The site on this Streptomyces PH domain-containing protein poses a mixed chemical problem. Aliphatic and aromatic side chains lie among aspartates, a lysine and exposed backbone, so a binder has to cover greasy surface without leaving polar groups buried and unpaired. All structures and binding effects described here come from computation, and none has been measured.

Target sequence: MTLTQHDSLSGTLHSLLTDRTVRERNKELARSLVADGYPELTCESLLADGDRVTVRATVANGESRWSLIAEIRFDGAGKVAEYHDFLVPAVVQRA

Starting antibody Fv: VH: QVQLQQSGAELMKPGASVKISCKATGYTFNNLGIEWVKQRPGHGLEWIGEITPDTGDTNYNEKFKGKATFTADTSSNTAYMQLSSLTSEDSAVYYCARTTAPFFIAIFYWGQGTSVTVSS VL: DIKMTQSPSSMYASLGERVTITCKASQDIKFNFSWFQQKPGKSPKTLIYRSIMLHDGVPSRFSGSGSGQDYSLTISSLEYEDMGIYYCLQNYEYPMTFGSGTKLEIK

Predicted starting complex, target first:
């Protein structure tokens, strides 16, 4: 590997790590956002692809349970640029 | 805990302008919308518009364009609504309200209201 | 503009009765819907947000339901303190619009 190839590989690795850092930031922002709106929320999945995060969660409202799926796009500053969600009734579970 | 404190009642003459303040405490002011709402006796609630304090972005109900003007001062956590060219139809209680989450989840916290009376 | 058709405009009910108030939006508003209670001389108070979520401090006898265009507020057992005017709101698109209100009185 030449110095030029090493610098190119180092730049590519840095870019990949930076993208991972942004995706993990966006995942945590998304989790926080839905938790602020739905205090009785259990987050089941956080998936990031590019600048988008998909949250799958269960929202409780007394004994009623709802499935939440939210798709959130973040801008470069970490602010919400787009938000879409779906709430559907879930099967009530009694232990 | 989110609280909104509005300025006191105003007795105004026709043609004057009035500026109502809405001071927020208890959480982050600048990235959540402040809504303004009008209530006249027998007319229910009307949404006037909103301001997003950290960007200054506004959205006005078309009915109130030219009547209402929103500003915000993030250093004092205070939003303002100015009503211009007052008439008797502007006599109402005016509320500010805000959310604790992005507007699409929207949990509304209401100020106590500001009575504006326009007399001859 | 999204029209919110609230019904009934007023009603009388007895203590302990189950009460249901409805609101119909002129289009799908995808859970972007709230219920408020206003007592005389007071500011509105949030009861329900996201059509189904009970706001902190609201008694559990209140519940919200609905999706799409059709939304309901139910009081499972009416108490004296529940008298007042109830308003619905859509926050799906600008301008935000309220229903015309339902005045609830104890007979």
């Amino acid at each position: 590997m030449t110095l030029t190839q090493h610098d190119s590989l180092s730049g590519t690795l840095h870019s990949l790590l930076t993208d991972r850092t942004v995706r993990e930031r966006n995942k945590e922002l998304a989790r926080s956002l839905v938790a602020d709106g739905y205090p009785e929320l259990t987050c089941e999945s956080l998936l990031a692809d590019g600048d988008r995060v998909t949250v799958r969660a269960t929202v409780a409202n007394g004994e009623s349970r709802w499935s939440l799926i939210a798709e959130i796009r973040f801008d470069g500053a970490g602010k919400v640029a787009e938000y879409h969600d779906f709430l559907v009734p879930a099967v009530v579970q009694r232990a | 805990q989110v609280q909104l404190q509005q300025s006191g009642a105003e007795l105004m003459k026709p043609g004057a302008s009035v500026k109502i303040s809405c001071k927020a405490t208890g959480y982050t002011f600048n990235n959540l919308g402040i809504e303004w709402v009008k209530q006249r006796p027998g007319h229910g609630l009307e949404w006037i518009g909103e301001i997003t304090p950290d960007t200054g972005d506004t959205n006005y109900n078309e009915k109130f364009k030219g009547k209402a003007t929103f500003t915000a001062d993030t250093s004092s956590n205070t939003a303002y609504m100015q009503l211009s060219s007052l008439t008797s139809e502007d006599s109402a209680v005016y509320y500010c309200a805000r959310t604790t989450a992005p507007f699409f989840i929207a949990i509304f916290y209401w100020g106590q209201g500001t009575s504006v009376t326009v007399s001859s | 503009d999204i029209k919110m058709t609230q019904s009934p405009s007023s009603m009388y009910a007895s203590l302990g009765e189950r009460v249901t108030i409805t609101c119909k939006a002129s289009q799908d508003i995808k859970f972007n819907f709230s219920w408020f209670q206003q007592k005389p001389g007071k500011s509105p108070k949030t009861l329900i947000y996201r059509s189904i979520m009970l706001h902190d401090g609201v008694p559990s006898r209140f519940s919200g339901s609905g999706s799409g265009q059709d939304y309901s507020l139910t009081i499972s057992s009416l108490e004296y303190e529940d008298m007042g005017i109830y308003y619905c709101l859509q926050n799906y698109e600008y301008p935000m619009t309220f229903g015309s209100g339902t005045k609830l009185e104890i007979k």

Binder residues are marked HC (heavy chain) or LC (light chain), and unmarked residues belong to the target. Numbering runs sequentially along each chain and follows no antibody scheme.

At the start, CDR-H3 places HC Phe104 against target Val80 and Tyr83, HC Ile105 against Gly37, Tyr38 and Tyr83, and HC Ile107 against Gly37. In CDR-L2, LC Arg50 pairs with Asp85, while LC Ile52 and LC Met53 cover the patch around Asn61. HC Asp54 forms a salt bridge with Lys79. This design is the first baseline, and only a variant that outranks the baseline replaces it.

Variant 1 changes HC Leu32 to Phe, HC Ala106 to Gly and HC Ile107 to Arg, and is predicted to bind better. Where isoleucine only leaned on target Gly37, arginine hydrogen bonds to the backbone of Asp36 and Gly37. The phenylalanine reaches Asp36, and the glycine makes no lasting contact. The pose shifts, with HC Arg98 gaining a salt bridge to Asp36 and LC Tyr49 losing its bond to Gly37. Better polar pairing at this helix end may explain the gain, and all three substitutions enter the baseline.

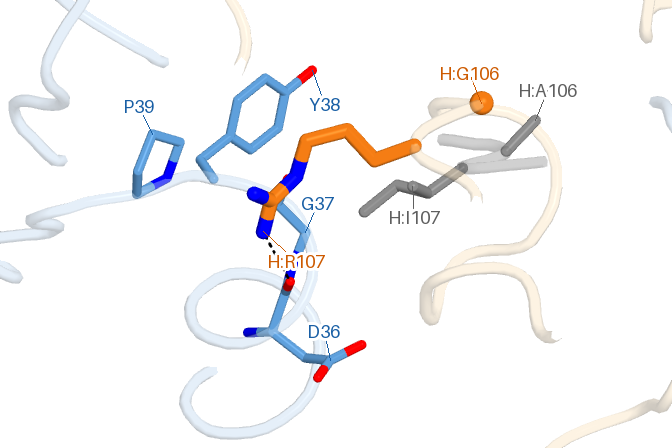
HC Ile107 to Arg and HC Ala106 to Gly near target Asp36 and Gly37, with old side chains gray, new ones orange and target residues blue. Here and below, any dashes link polar atoms that lie close in one sampled model; the text counts only contacts that most of the models share.

Variant 2 combines LC Ile52 to Asn, LC Met53 to Arg and LC Leu54 to Ile. Predicted affinity decreases sharply. The original residues cover target Tyr38, Trp66 and Leu87 and make two backbone hydrogen bonds to Asn61. No reliable pose emerges, but polar side chains plausibly suit this largely hydrophobic patch poorly.

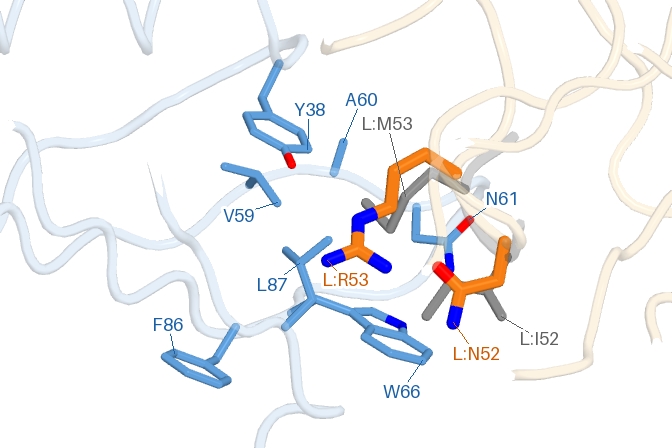
LC Met53 to Arg and LC Ile52 to Asn, overlaid on the baseline pose near target Tyr38, Asn61 and Trp66.

Variant 3, with HC Thr100 to Tyr, HC Phe104 to Tyr and HC Ile105 to Glu, ranks far lower. Its placement is uncertain. In the baseline these positions cover target Gly37, Tyr38 and Tyr83, where a buried carboxylate, or a ring replacing the small threonine, could be costly.

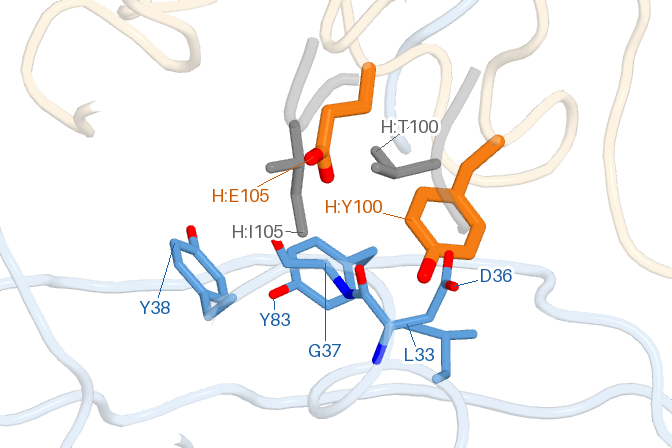
HC Thr100 to Tyr and HC Ile105 to Glu, overlaid on the baseline pose near target Gly37, Tyr38 and Tyr83.

Variant 4 introduces HC Ala101 to Trp and LC Met96 to Trp, and is predicted to bind worse. HC Trp101 reaches target Leu33 and Val80 but lacks the alanine's backbone hydrogen bond to Asp36. LC position 96 stays out of steady contact. The added packing may not repay the lost bond.

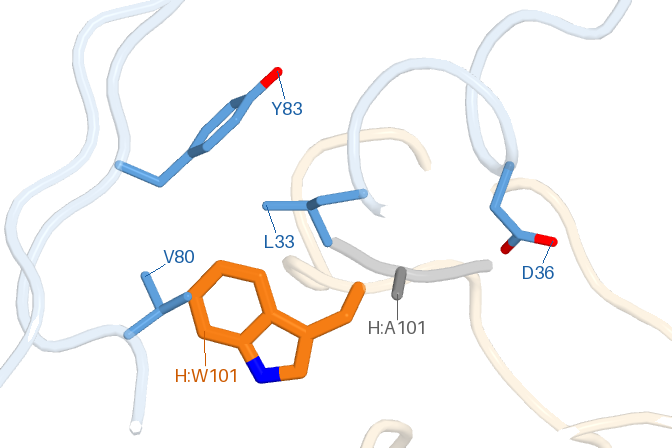
HC Ala101 to Trp beside target Leu33, Asp36 and Val80.

In variant 5, the combination of HC Phe104 to Asp, LC Arg50 to Phe and LC Met96 to Tyr is predicted to be very damaging. It removes both the ring resting on target Tyr83 and the arginine that bonds to Tyr38 and Asp85. Either loss could matter, though there is no dependable pose to inspect.

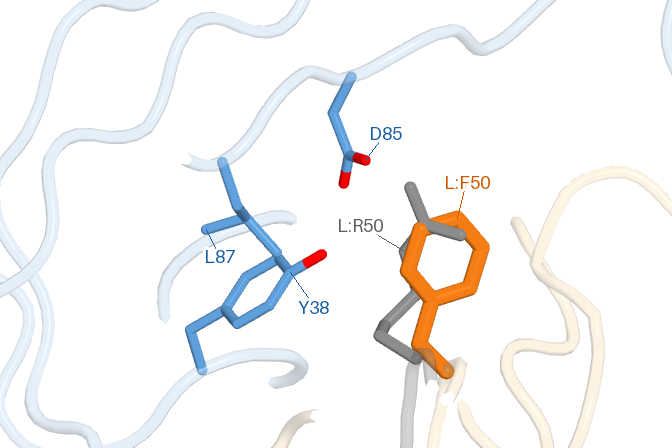
LC Arg50 to Phe, overlaid on the baseline pose near target Tyr38, Asp85 and Leu87.

Variant 6 changes HC Thr52 to Asp and HC Pro102 to Leu, and predicted affinity increases. In CDR-H3, leucine keeps the proline's contacts with target Leu33 and Tyr83 and adds Val80. Neither residue at HC position 52 engages the target steadily, so fuller hydrophobic packing is the likelier cause. Both substitutions carry forward.

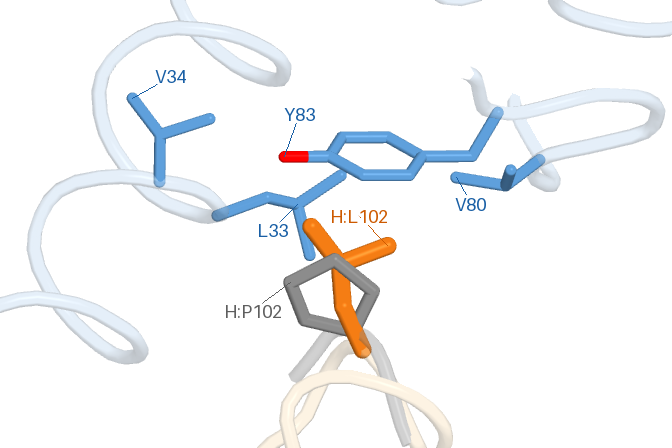
HC Pro102 to Leu among target Leu33, Val34, Val80 and Tyr83.

Variant 7 carries HC Phe32 to Ile, HC Asp54 to Glu and HC Phe104 to Tyr. It ranks higher and becomes the baseline. Tyrosine preserves the ring contact with target Tyr83, and HC Ile105 regains its own contact there. The new isoleucine only grazes Asp36, which the phenylalanine lay against, and neither acid at HC position 54 has a steady partner. These modest differences do not clearly explain the gain.

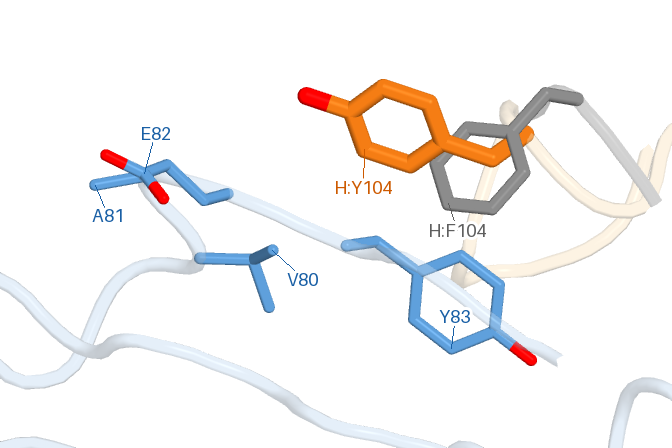
HC Phe104 to Tyr beside target Val80 and Tyr83.

Variant 8 makes HC Ile32 to Phe, HC Phe103 to Arg and LC Met53 to Phe, and is predicted to bind worse. LC Phe53 adds target Val59 and Trp66 to the methionine's contacts, and HC Phe32 returns to Asp36. HC position 103 remains unengaged, while HC Ile105 leaves Tyr83. Extra bulk under the light chain may disturb the seating of CDR-H3.

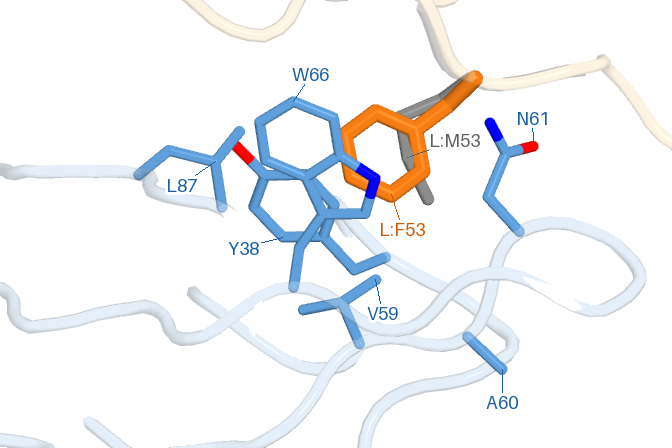
LC Met53 to Phe near target Val59, Trp66 and Leu87, with the baseline overlaid on the new pose.

Variant 9 pairs HC Phe108 to Ile with LC Met53 to Phe and ranks far lower. The new ring again broadens its contacts, and HC Ile105 again leaves target Tyr83. LC Arg50 also loses its packing against Tyr38, although two salt bridges form with Lys79. HC position 108 has no steady target contact, so any effect there is probably on loop support.

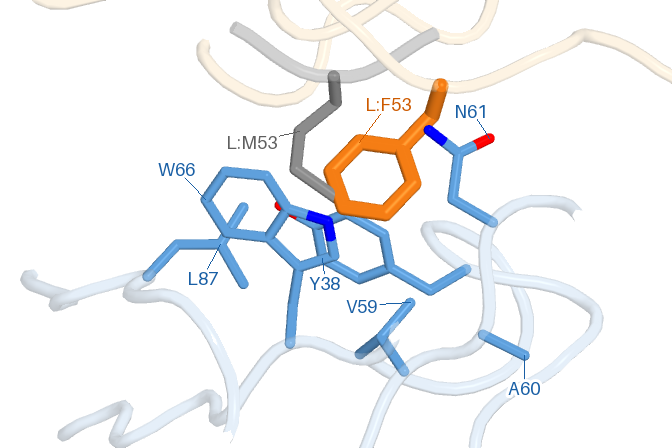
LC Met53 to Phe among target Tyr38, Val59, Asn61 and Trp66.

With HC Leu102 to Pro, HC Tyr104 to Arg and LC Arg50 to Tyr in variant 10, predicted affinity decreases greatly. Proline gives up target Val34 and Val80, and the new arginine fails to hold Tyr83. LC Tyr50 hydrogen bonds to Asp85 but cannot balance its charge. Packing and electrostatics probably both suffer.

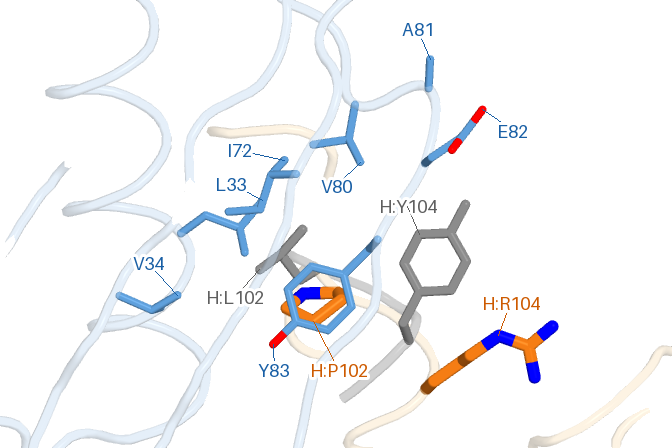
HC Leu102 to Pro and HC Tyr104 to Arg near target Val34, Val80 and Tyr83.

Variant 11 changes HC Leu102 to Ile and LC Tyr49 to Gly, and is predicted to bind much worse. Isoleucine, branching closer to the backbone, keeps target Leu33 and Tyr83 but misses Val34 and Val80, suggesting that shape matters here. Glycine removes a framework contact with Tyr38, which may be just as costly.

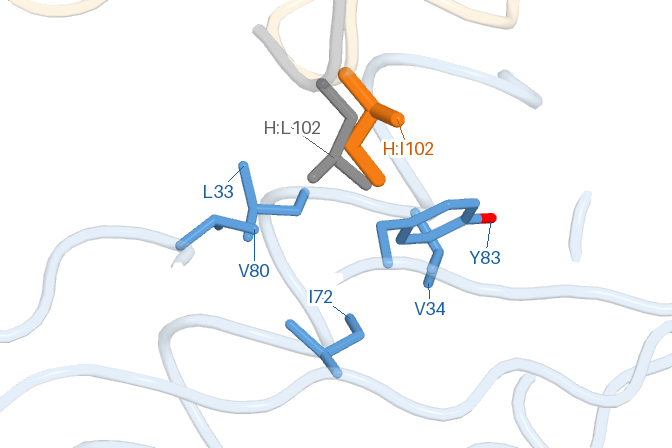
HC Leu102 to Ile among target Leu33, Val34, Val80 and Tyr83.

Variant 12 combines HC Tyr104 to Ile, HC Arg107 to Ser and LC Met53 to Gln, and ranks far lower. Without a trustworthy pose, the cause is conjecture. Serine is probably too short to reproduce arginine's bonds to target Asp36 and Gly37, while Tyr83 loses an aromatic partner and Leu87 a nonpolar one.

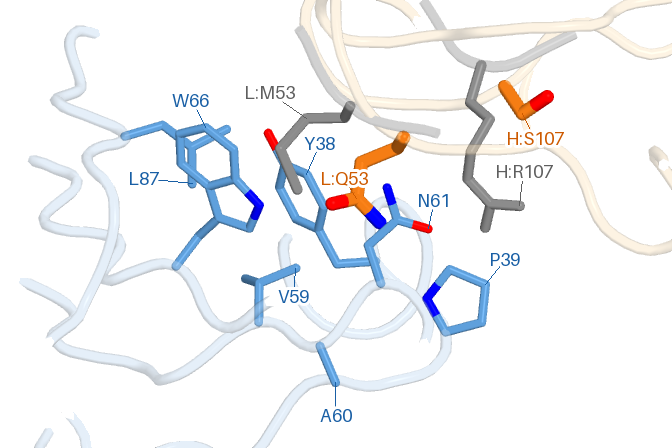
LC Met53 to Gln and HC Arg107 to Ser near target Tyr38, Pro39 and Leu87.

Variant 13 brings HC Thr100 to Pro, HC Ile105 to Pro and LC Ile52 to Ser, a set predicted to be highly damaging. The pose shifts, both prolines lose the contact with target Gly37, and HC Pro105 also leaves Tyr38 and Tyr83. Serine merely brushes Asn61 and Trp66. HC Ala101 and HC Leu102 lose contacts too, suggesting that the prolines reshape CDR-H3.

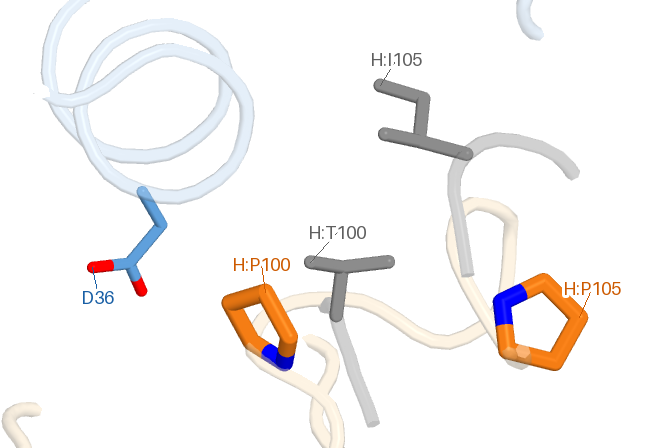
HC Ile105 to Pro and HC Thr100 to Pro near target Asp36, with the baseline overlaid on the new pose.

Variant 14, with HC Ile32 to Leu, HC Ala101 to Ile and LC Tyr49 to His, is predicted to bind far worse. Like tryptophan before it, HC Ile101 touches target Leu33 but loses the backbone bond to Asp36. Histidine stays on Tyr38 and bonds to Gly37 as HC Arg107 loses its own bond there, and HC Leu32 makes no steady contact. Bulk at HC position 101 may unsettle this polar network.

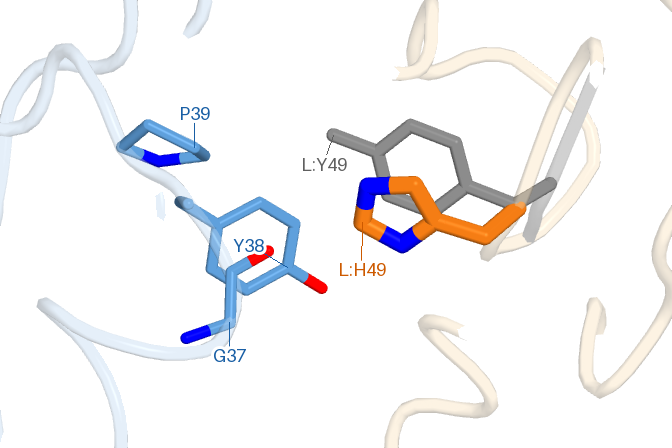
LC Tyr49 to His beside target Gly37, Tyr38 and Pro39.

Variant 15 makes HC Ile105 to Val, LC Arg50 to Tyr and LC Ile52 to Val. Predicted affinity decreases steeply. LC Val52 retains the isoleucine's contacts, but HC Val105 falls short of target Tyr83. Tyrosine trades the Asp85 salt bridge for a hydrogen bond and contacts Leu87 in place of Tyr38. These latter two substitutions seem the likelier causes.

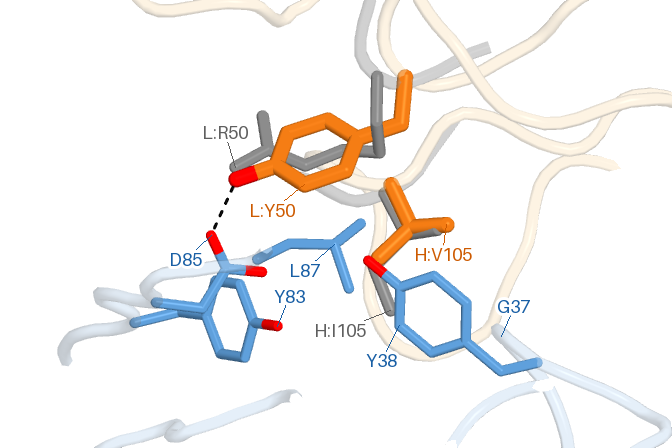
LC Arg50 to Tyr and HC Ile105 to Val near target Tyr38, Tyr83 and Asp85.

Variant 16 carries HC Ala101 to Pro, LC Ile52 to Ser and LC Met53 to Arg, and ranks far lower. It cannot be placed reliably. Proline lacks an amide hydrogen and could disrupt the backbone bond to target Asp36, while the other substitutions remove nonpolar cover from Trp66 and Leu87.

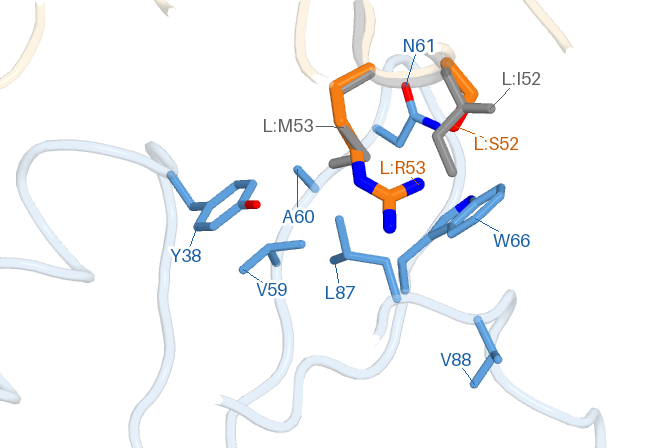
LC Met53 to Arg and LC Ile52 to Ser, overlaid on the baseline pose near target Asn61, Trp66 and Leu87.

Variant 17 changes HC Thr55 to Asp and LC Phe33 to Leu. The pair is predicted to be tolerated, ranking about level with the baseline, and is not kept. Aspartate turns a glancing contact with target Lys79 into a salt bridge, while LC position 33 stays unengaged. The ion pair may only just repay the cost of shedding water.

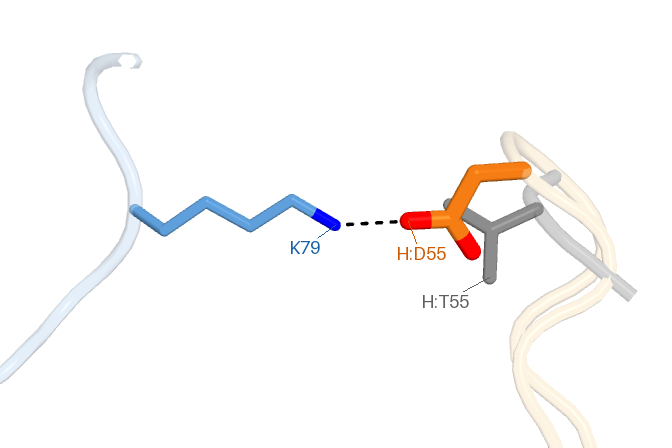
HC Thr55 to Asp beside target Lys79.

The best design overall is variant 7: VH: QVQLQQSGAELMKPGASVKISCKATGYTFNNIGIEWVKQRPGHGLEWIGEIDPETGDTNYNEKFKGKATFTADTSSNTAYMQLSSLTSEDSAVYYCARTTALFYIGRFYWGQGTSVTVSS VL: DIKMTQSPSSMYASLGERVTITCKASQDIKFNFSWFQQKPGKSPKTLIYRSIMLHDGVPSRFSGSGSGQDYSLTISSLEYEDMGIYYCLQNYEYPMTFGSGTKLEIK

Relative to the start, its HC carries Leu32 to Ile, Thr52 to Asp, Asp54 to Glu, Pro102 to Leu, Phe104 to Tyr, Ala106 to Gly and Ile107 to Arg, and its LC is unchanged. It is predicted to bind far better than the starting design, with moderate confidence in the modelled interface.

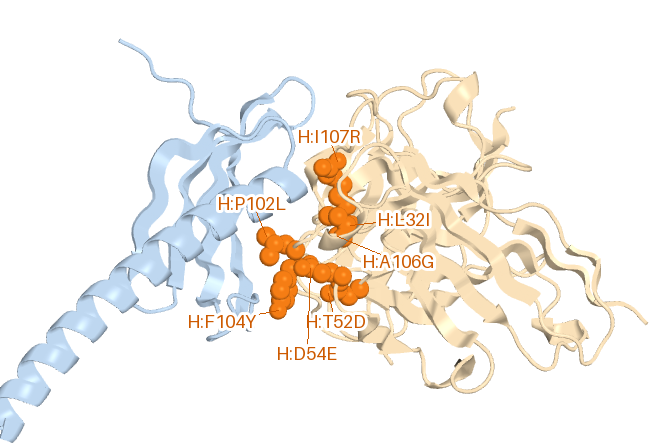
The final complex, with the target pale blue, the binder pale orange and side chains that differ from the start as orange spheres.

Because the substitutions come in groups, preferences at single positions remain inferences. In CDR-H3, the predictions favor closely fitted packing: HC Leu102 against target Leu33, Val34, Val80 and Tyr83, an aromatic ring at HC position 104 on Tyr83, and HC Ile105 spanning Gly37, Tyr38 and Tyr83. Around Asp36 and Gly37 they favor polar partners, supplied by HC Arg98, HC Arg107 and the backbone of a small HC Ala101. On the light chain, they favor LC Tyr49 on Tyr38, a positive LC Arg50 facing Asp85, and medium-sized nonpolar residues at LC positions 52 and 53, with the loop backbone bonded to Asn61.

The predictions disfavor designs that put polar or charged residues at the nonpolar positions, enlarge HC Ala101 or LC Met53, replace LC Arg50 with a ring, or add prolines to CDR-H3. Extra salt bridges to target Lys79 show no clear predicted benefit, and added contacts elsewhere do not appear to make up for a disturbed core.